# Side-chain changes in a nanobody against a bacterial DUF4160 protein

The target was a bacterial DUF4160 domain-containing protein, possibly one domain of a larger chain. Its site combined a helical surface with neighboring strand and loop residues.

Target sequence: MKATLRYFSKNRIQGRYVVELSIHEVAESRKYPDGIKYGLICRDLGTGDYVLMDNHHPKGPHVHVNDTEFTYDYVSDDQLIEDFKMLVLKELGLKL

Starting nanobody: EVQLVESGGGLVKPGGSLRLSCAASGRTSDLYVMAWFRQAPGKEREFVSAIYLDGRTQYADSVKGRFTISRDNAKNSLYLQMNSLRAEDTAVYYCAANDNLRRPYRPESYDYWGQGTLVTVSS

In silico complex, binder last:
Amino acid sequence: MKATLRYFSKNRIQGRYVVELSIHEVAESRKYPDGIKYGLICRDLGTGDYVLMDNHHPKGPHVHVNDTEFTYDYVSDDQLIEDFKMLVLKELGLKL
Amino acid sequence: EVQLVESGGGLVKPGGSLRLSCAASGRTSDLYVMAWFRQAPGKEREFVSAIYLDGRTQYADSVKGRFTISRDNAKNSLYLQMNSLRAEDTAVYYCAANDNLRRPYRPESYDYWGQGTLVTVSS
């Protein structure tokens, strides 16, 4: 599968949080109908709590907040990032 | 196991205003999106407006500039201020909510629905 990088960032914040954002353009397919492959994670290294958003096969688009999981619909890169920031603030108390 | 109860519907003349409310109860801490939909007789339920937990909003083109959605997360309440009402706004208005981040304009994205409140715009 050919993938073109749209965005990548990896940061450690306040010596405690690891935030990694990865967004790739891929060929539209049944596995990736929006033509995008992404993985966004923020992990609090002190507590082990985390927020994860990814759409990797076979599970497809989903969100994890620690042990809780729900489905996600991609609309745009901007909305994906804003939704991630909202979840990180609500669940981990970190404003990105 | 979220319950939604709408209120504020009624009869109003064209050009008038009305404010709808929706009270949410039960497990409400993770209602990431709340929305208003409406359904006129013989038509499909259509999207009116949505608001995210963080305050981001979306509006159907037909109501943009006339309707304002808001939510009070402390009171678990959703509101729709409807101004400059027209006959075509006549419908049953439904409050909807979800604890996921599916596309907000689609009725299928919402697991929780109120029973509706009737808005009639007539001379």
């Amino acid at each position: 599968m050919k993938a073109t990088l749209r965005y990548f960032s990896k940061n450690r914040i306040q010596g405690r949080y690891v935030v990694e954002l990865s967004i790739h353009e891929v060929a539209e397919s049944r596995k990736y109908p929006d033509g995008i492959k992404y993985g966004l994670i923020c992990r609090d290294l002190g507590t082990g709590d985390y927020v994860l958003m990814d759409n990797h096969h076979p599970k497809g688009p989903h969100v994890h907040v620690n042990d809780t999981e729900f489905t996600y619909d991609y609309v745009s890169d901007d909305q994906l990032i804003e939704d991630f920031k909202m979840l990180v603030l609500k669940e981990l108390g970190l404003k990105l | 196991e979220v319950q939604l109860v709408e209120s504020g519907g009624g009869l109003v003349k064209p050009g008038g205003s009305l404010r709808l409310s929706c009270a949410a109860s039960g497990r409400t801490s993770d209602l990431y999106v709340m929305a208003w939909f409406r359904q006129a007789p013989g038509k499909e339920r259509e999207f009116v407006s949505a608001i995210y937990l963080d305050g981001r909003t979306q509006y159907a083109d037909s109501v943009k500039g006339r309707f304002t959605i808001s939510r009070d997360n402390a009171k678990n309440s959703l509101y729709l201020q409807m101004n400059s009402l027209r006959a075509e706004d006549t419908a049953v208005y439904y409050c909807a909510a979800n604890d996921n981040l599916r596309r907000p304009y689609r009725p299928e994205s919402y697991d929780y629905w109120g029973q509706g409140t009737l808005v009639t715009v007539s001379s």

Every structure and binding outcome here was computed rather than measured. Numbering is sequential along each chain, without an antibody scheme.

At the start, the binder's CDR1 loop lay near target K90 and E91, CDR2 followed the helix from Q79 to K90, and CDR3 covered the stretch around F70 and D73. Each round made two substitutions in the template, meaning the best binder design so far.

Round 1. With L to F at position 31 and D to N at position 99 installed, the nanobody was predicted to be a superior binder, and it became the template. Before and after, position 31 had no lasting target contact and position 99 only grazed target F70. Elsewhere, binder Y52 and L53 gained packing on target M86, and binder D30 no longer sat near the like-charged target E91. Binder Y32 lost its packing on target K90, and binder L101 its backbone hydrogen bond to target D73. The benefit was probably indirect.

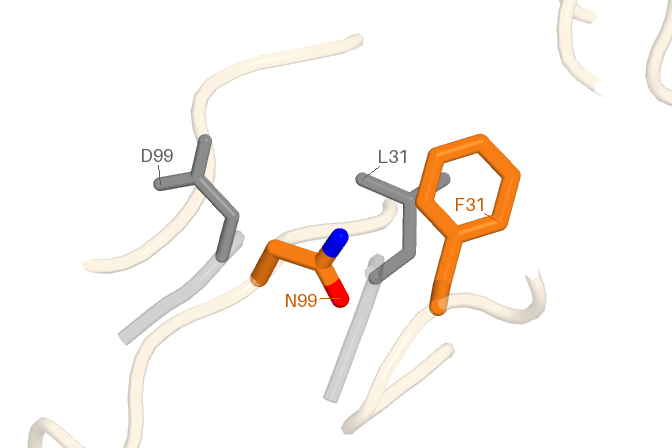
L to F at 31 and D to N at 99, with old side chains gray and new ones orange; target residues, blue in close-ups, are too distant to appear here. Throughout, dashed lines are the polar contacts of just the one model drawn; the discussion ignores those that don't recur across predictions.

Round 2. Y to P at position 32 with N to D at position 99 severely compromised predicted affinity. Binder Y32 had rested against target F70, M86 and L87 while hydrogen bonding to E91. Proline offers neither an aromatic ring nor a hydroxyl, a plausible cost, although the variant could not be placed reliably.

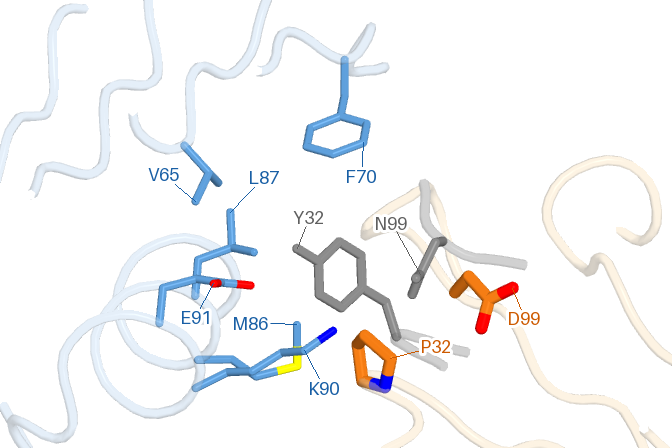
Y to P at 32 and N to D at 99, with target F70, L87 and E91.

Round 3. What Y to F at position 32 and L to F at position 101 did to modelled binding was weaken it greatly. No dependable complex emerged. Binder L101 had nestled among target F70, Y72, D83 and L87, where a ring may be too bulky, but position 32 also lost its hydroxyl.

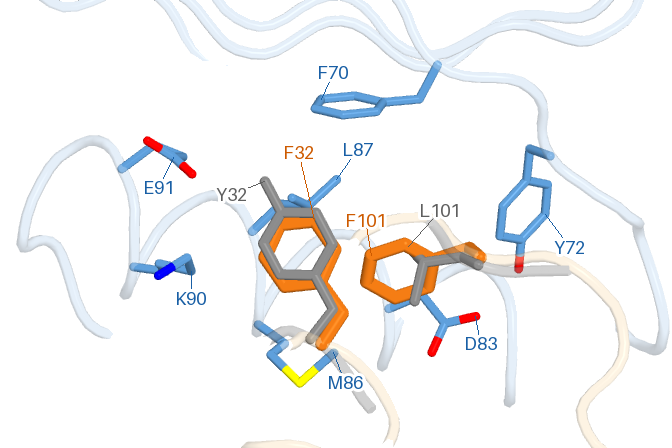
Y to F at 32 and L to F at 101, with target F70, Y72 and E91.

Round 4. Predicted binding under Y to F at position 32 and Y to S at position 52 was badly impaired. The binding geometry was uncertain. Besides the missing hydroxyl at 32, serine is probably too short to copy binder Y52, which had hydrogen bonded to target Q79 and leaned on M86.

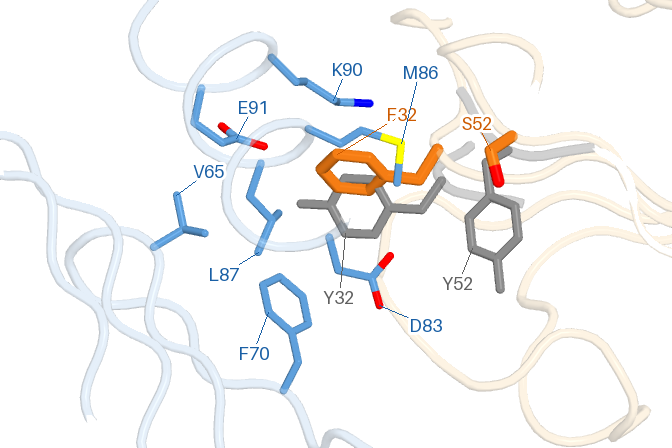
Y to F at 32 and Y to S at 52, with target D83, M86 and E91.

Round 5. With D to S at position 30 and Y to F at position 32, the binder was predicted to be far inferior. Position 30 only brushed target K90 in either form. Binder F32 kept target F70 and L87 and traded M86 for K90, but lost the hydrogen bond to E91. That points to the tyrosine hydroxyl, without isolating it.

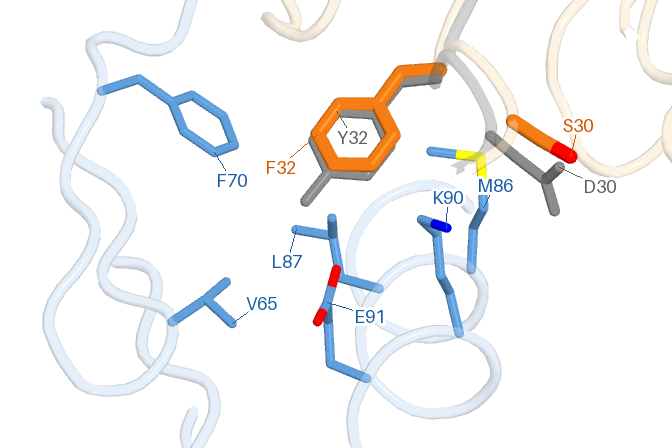
D to S at 30 and Y to F at 32, with target F70, K90 and E91.

Round 6. Y to F at position 32 with R to A at position 102 sharply reduced computed affinity. There was no trustworthy structure to inspect. Since binder R102 had hardly reached target D73, the missing hydroxyl was again the likelier cause.

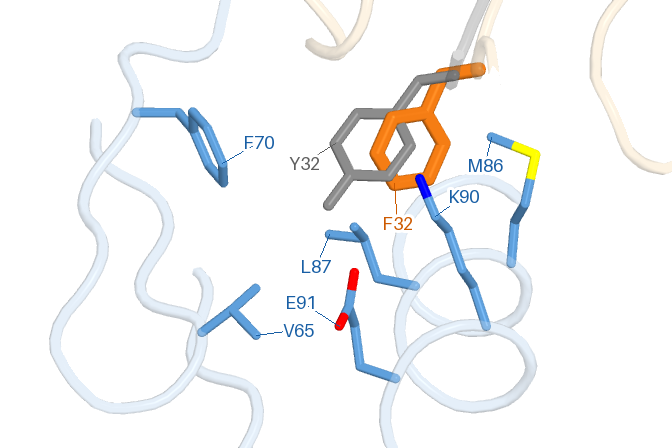
Y to F at 32, with target F70, L87 and E91.

Round 7. R to K at position 102 and R to E at position 103 left predicted binding about as it was, and the template stayed. Binder K102 only skimmed target T71 and D73. Binder E103 put a like charge beside target D73, yet kept the packing and backbone hydrogen bond there, suggesting that a positive charge was not essential.

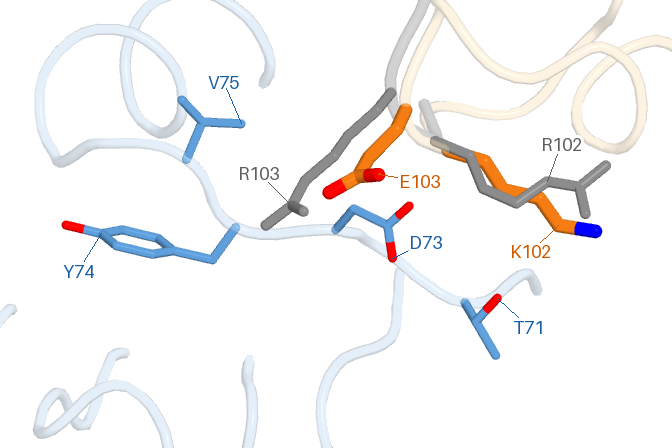
R to K at 102 and R to E at 103, with target T71 and D73.

Round 8. Modelled binding under L to F at position 53 and N to D at position 99 was roughly preserved, and neither was carried forward. Like leucine, binder F53 lay against target M86 and K90, whose long side chains offer nonpolar surface. Binder Y32 also regained contact with target K90.

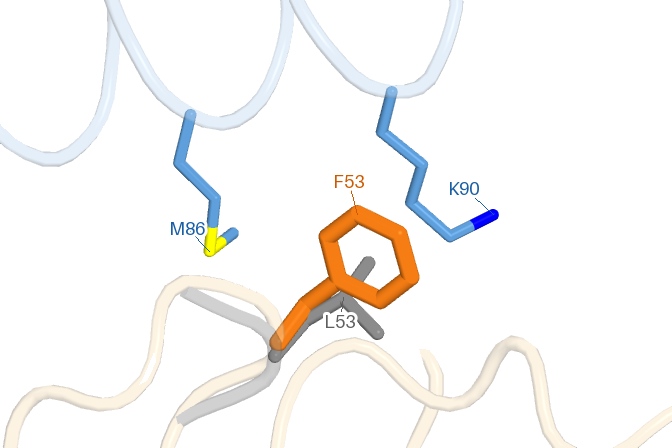
L to F at 53, with target M86 and K90.

Round 9. With D to Y at position 30 and L to E at position 53, the nanobody was expected to be a much poorer binder. Its placement was unreliable. Glutamate would bring a charge where leucine had covered target M86, though the bulky tyrosine near target K90 could also have contributed.

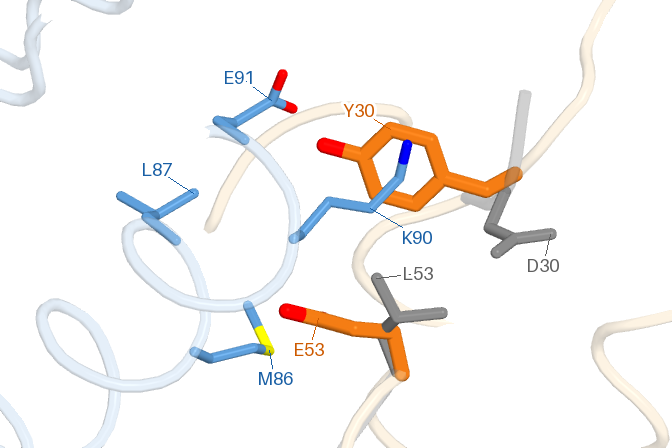
D to Y at 30 and L to E at 53, laid onto the template's pose, with target M86 and K90.

Round 10. D to M at position 54 with N to D at position 99 cut predicted affinity steeply, leaving no credible complex. Binder D54 had touched target M86 near the like-charged E82, so removing its charge might have seemed helpful. The contacts do not explain the drop, but the tolerance of binder D99 in round 8 casts suspicion on position 54.

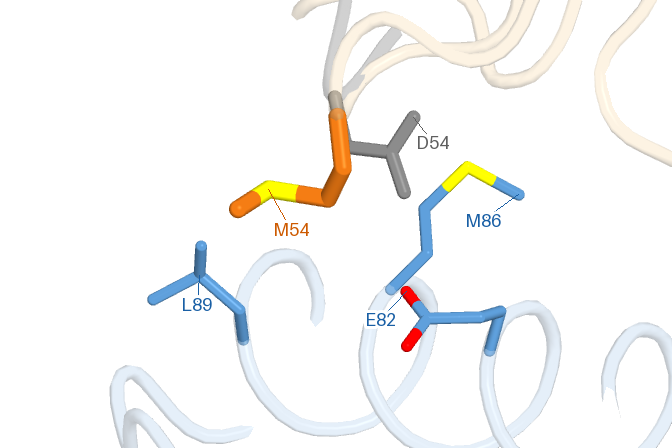
D to M at 54, with target E82, M86 and L89.

Round 11. What L to T at position 53 and Y to F at position 110 did to computed binding was weaken it. The smaller, more polar T53 scarcely reached target M86 and K90, while position 110 had no stable target contact either way. The lost packing probably outweighed new contacts from binder S29 and Y32 to target K90.

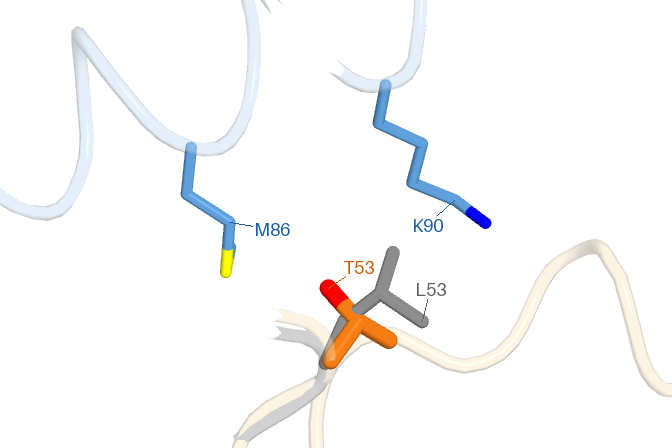
L to T at 53, with target M86 and K90.

Round 12. Predicted binding under D to Y at position 54 and L to F at position 101 was heavily impaired. No clear arrangement emerged. Either ring could have crowded the interface, the first near target E82 and M86, the second among target F70, Y72 and L87.

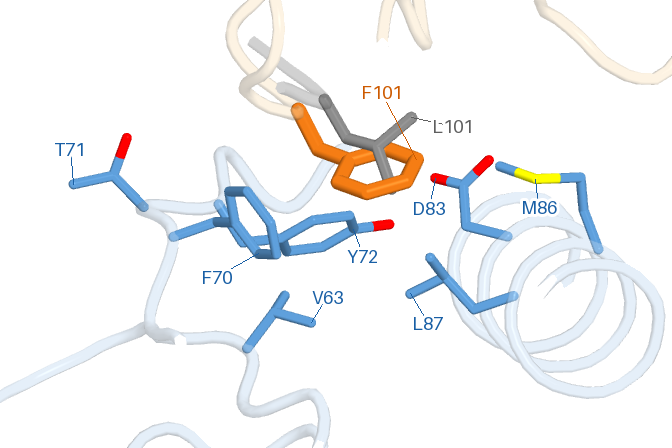
L to F at 101, with target F70, Y72 and L87.

Round 13. With D to K at position 30 and R to K at position 103, the binder was predicted to be superior, and it became the template. Binder K30 only grazed target K90, as aspartate had, and binder K103 kept arginine's contacts with target D73. Binder L101 recovered its backbone hydrogen bond with the backbone of target D73, which may account for the gain.

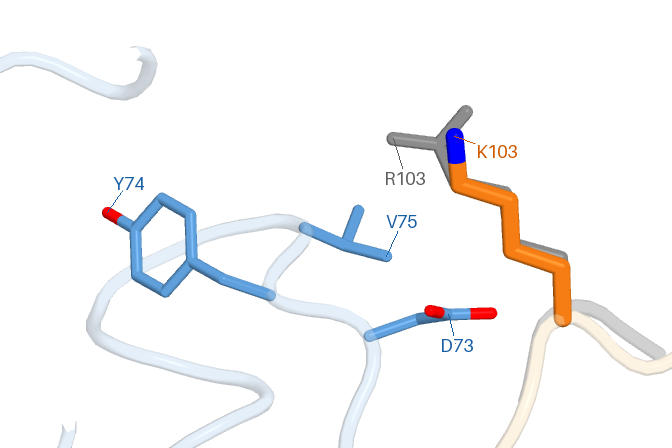
R to K at 103, with target D73, Y74 and V75.

Round 14. N to D at position 99 with K to G at position 103 greatly compromised modelled affinity. The variant had no convincing position on the target. Glycine removes the side chain that lay against target D73, and its flexibility may have loosened the backbone that hydrogen bonded there.

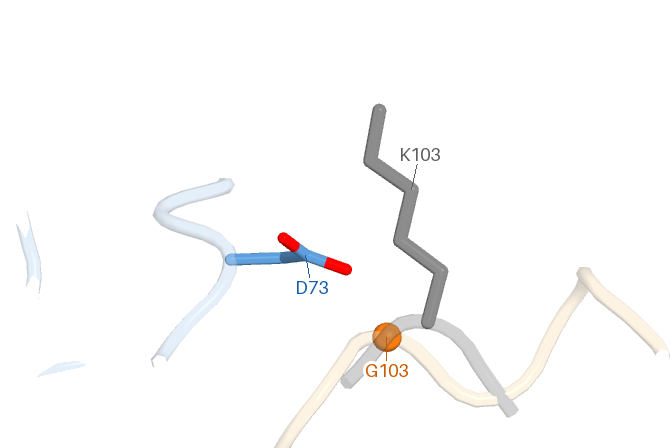
K to G at 103, with target D73.

Round 15. K to D at position 30 and N to T at position 98 strengthened predicted binding, and both entered the template. The restored binder D30 pressed against target K90 and formed a salt bridge, which lysine could not do. Position 98 had no persistent target contact before or after, but threonine may have helped indirectly.

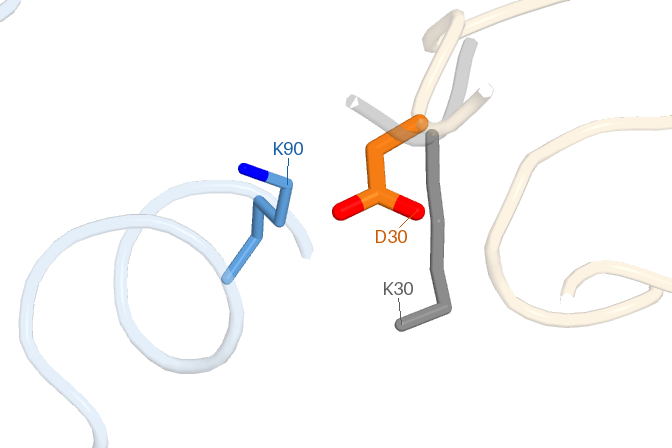
K to D at 30, with target K90.

Round 16. Computed binding under Y to T at position 32 and D to N at position 54 was severely impaired. The complex was too uncertain to interpret. Threonine probably cannot span target F70, M86, L87 and E91 as tyrosine did, and the effect of the neutral binder N54 could not be separated.

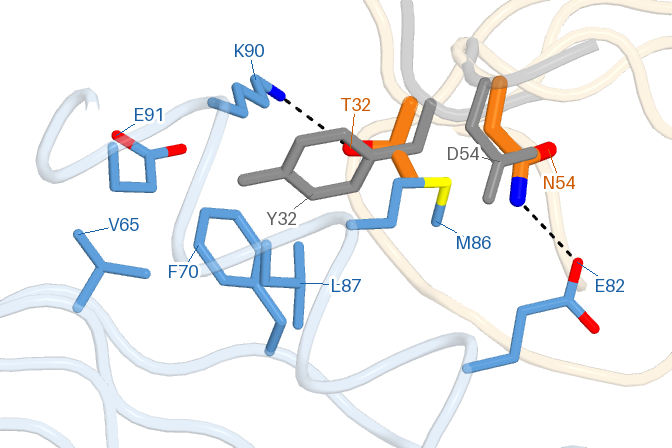
Y to T at 32 and D to N at 54, with target F70, E82 and E91.

Round 17. With Y to F at position 32 and R to K at position 56, the binder was predicted to be far inferior. It could not be positioned with confidence. Binder R56 had lain against target E82 and formed a salt bridge with D83. Lysine keeps that charge with less reach, while phenylalanine again lacked the hydroxyl for target E91.

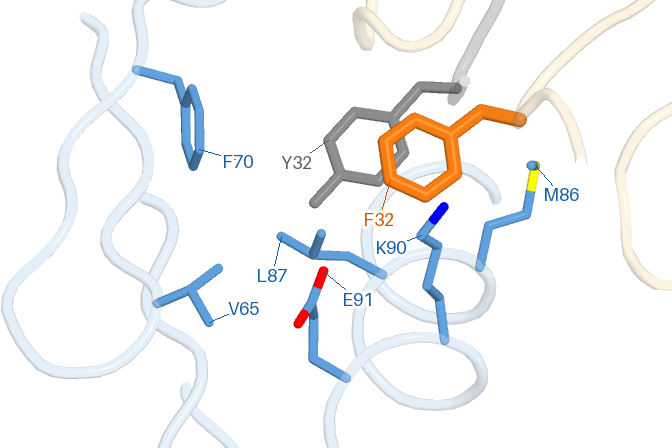
Y to F at 32, with target M86, L87 and E91.

The best design came from round 15. It differed from the start by L to F at position 31, N to T at position 98, D to N at position 99 and R to K at position 103. Its predicted binding was far better than the start's, with moderate confidence in the modelled interface.

Final nanobody: EVQLVESGGGLVKPGGSLRLSCAASGRTSDFYVMAWFRQAPGKEREFVSAIYLDGRTQYADSVKGRFTISRDNAKNSLYLQMNSLRAEDTAVYYCAATNNLRKPYRPESYDYWGQGTLVTVSS

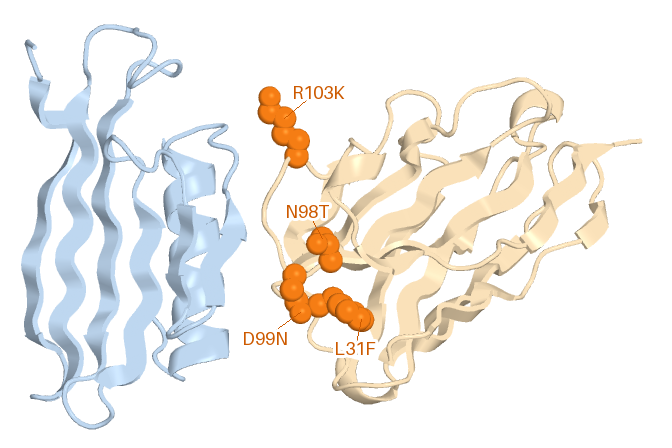
The final complex, with the target pale blue, the binder pale orange and side chains that differ from the start as orange spheres.

The predictions favor a binder that covers target F70, M86 and L87 with tyrosine at 32 and leucine at 101, the tyrosine also hydrogen bonding to target E91. Along the helix, they favor binder D30 opposite target K90, binder Y52 at target Q79, binder R56 opposite target D83, a large nonpolar side chain at 53 and aspartate at 54. At target D73, they favor backbone hydrogen bonds and a long side chain at binder position 103, lysine in the best design.

Because substitutions came in pairs, these individual preferences remain inferences. The predictions argue most consistently against replacing binder Y32, even with phenylalanine. They also disfavor a ring at 101, a small polar or acidic residue at 53, replacing the aspartate at 54, and glycine at 103.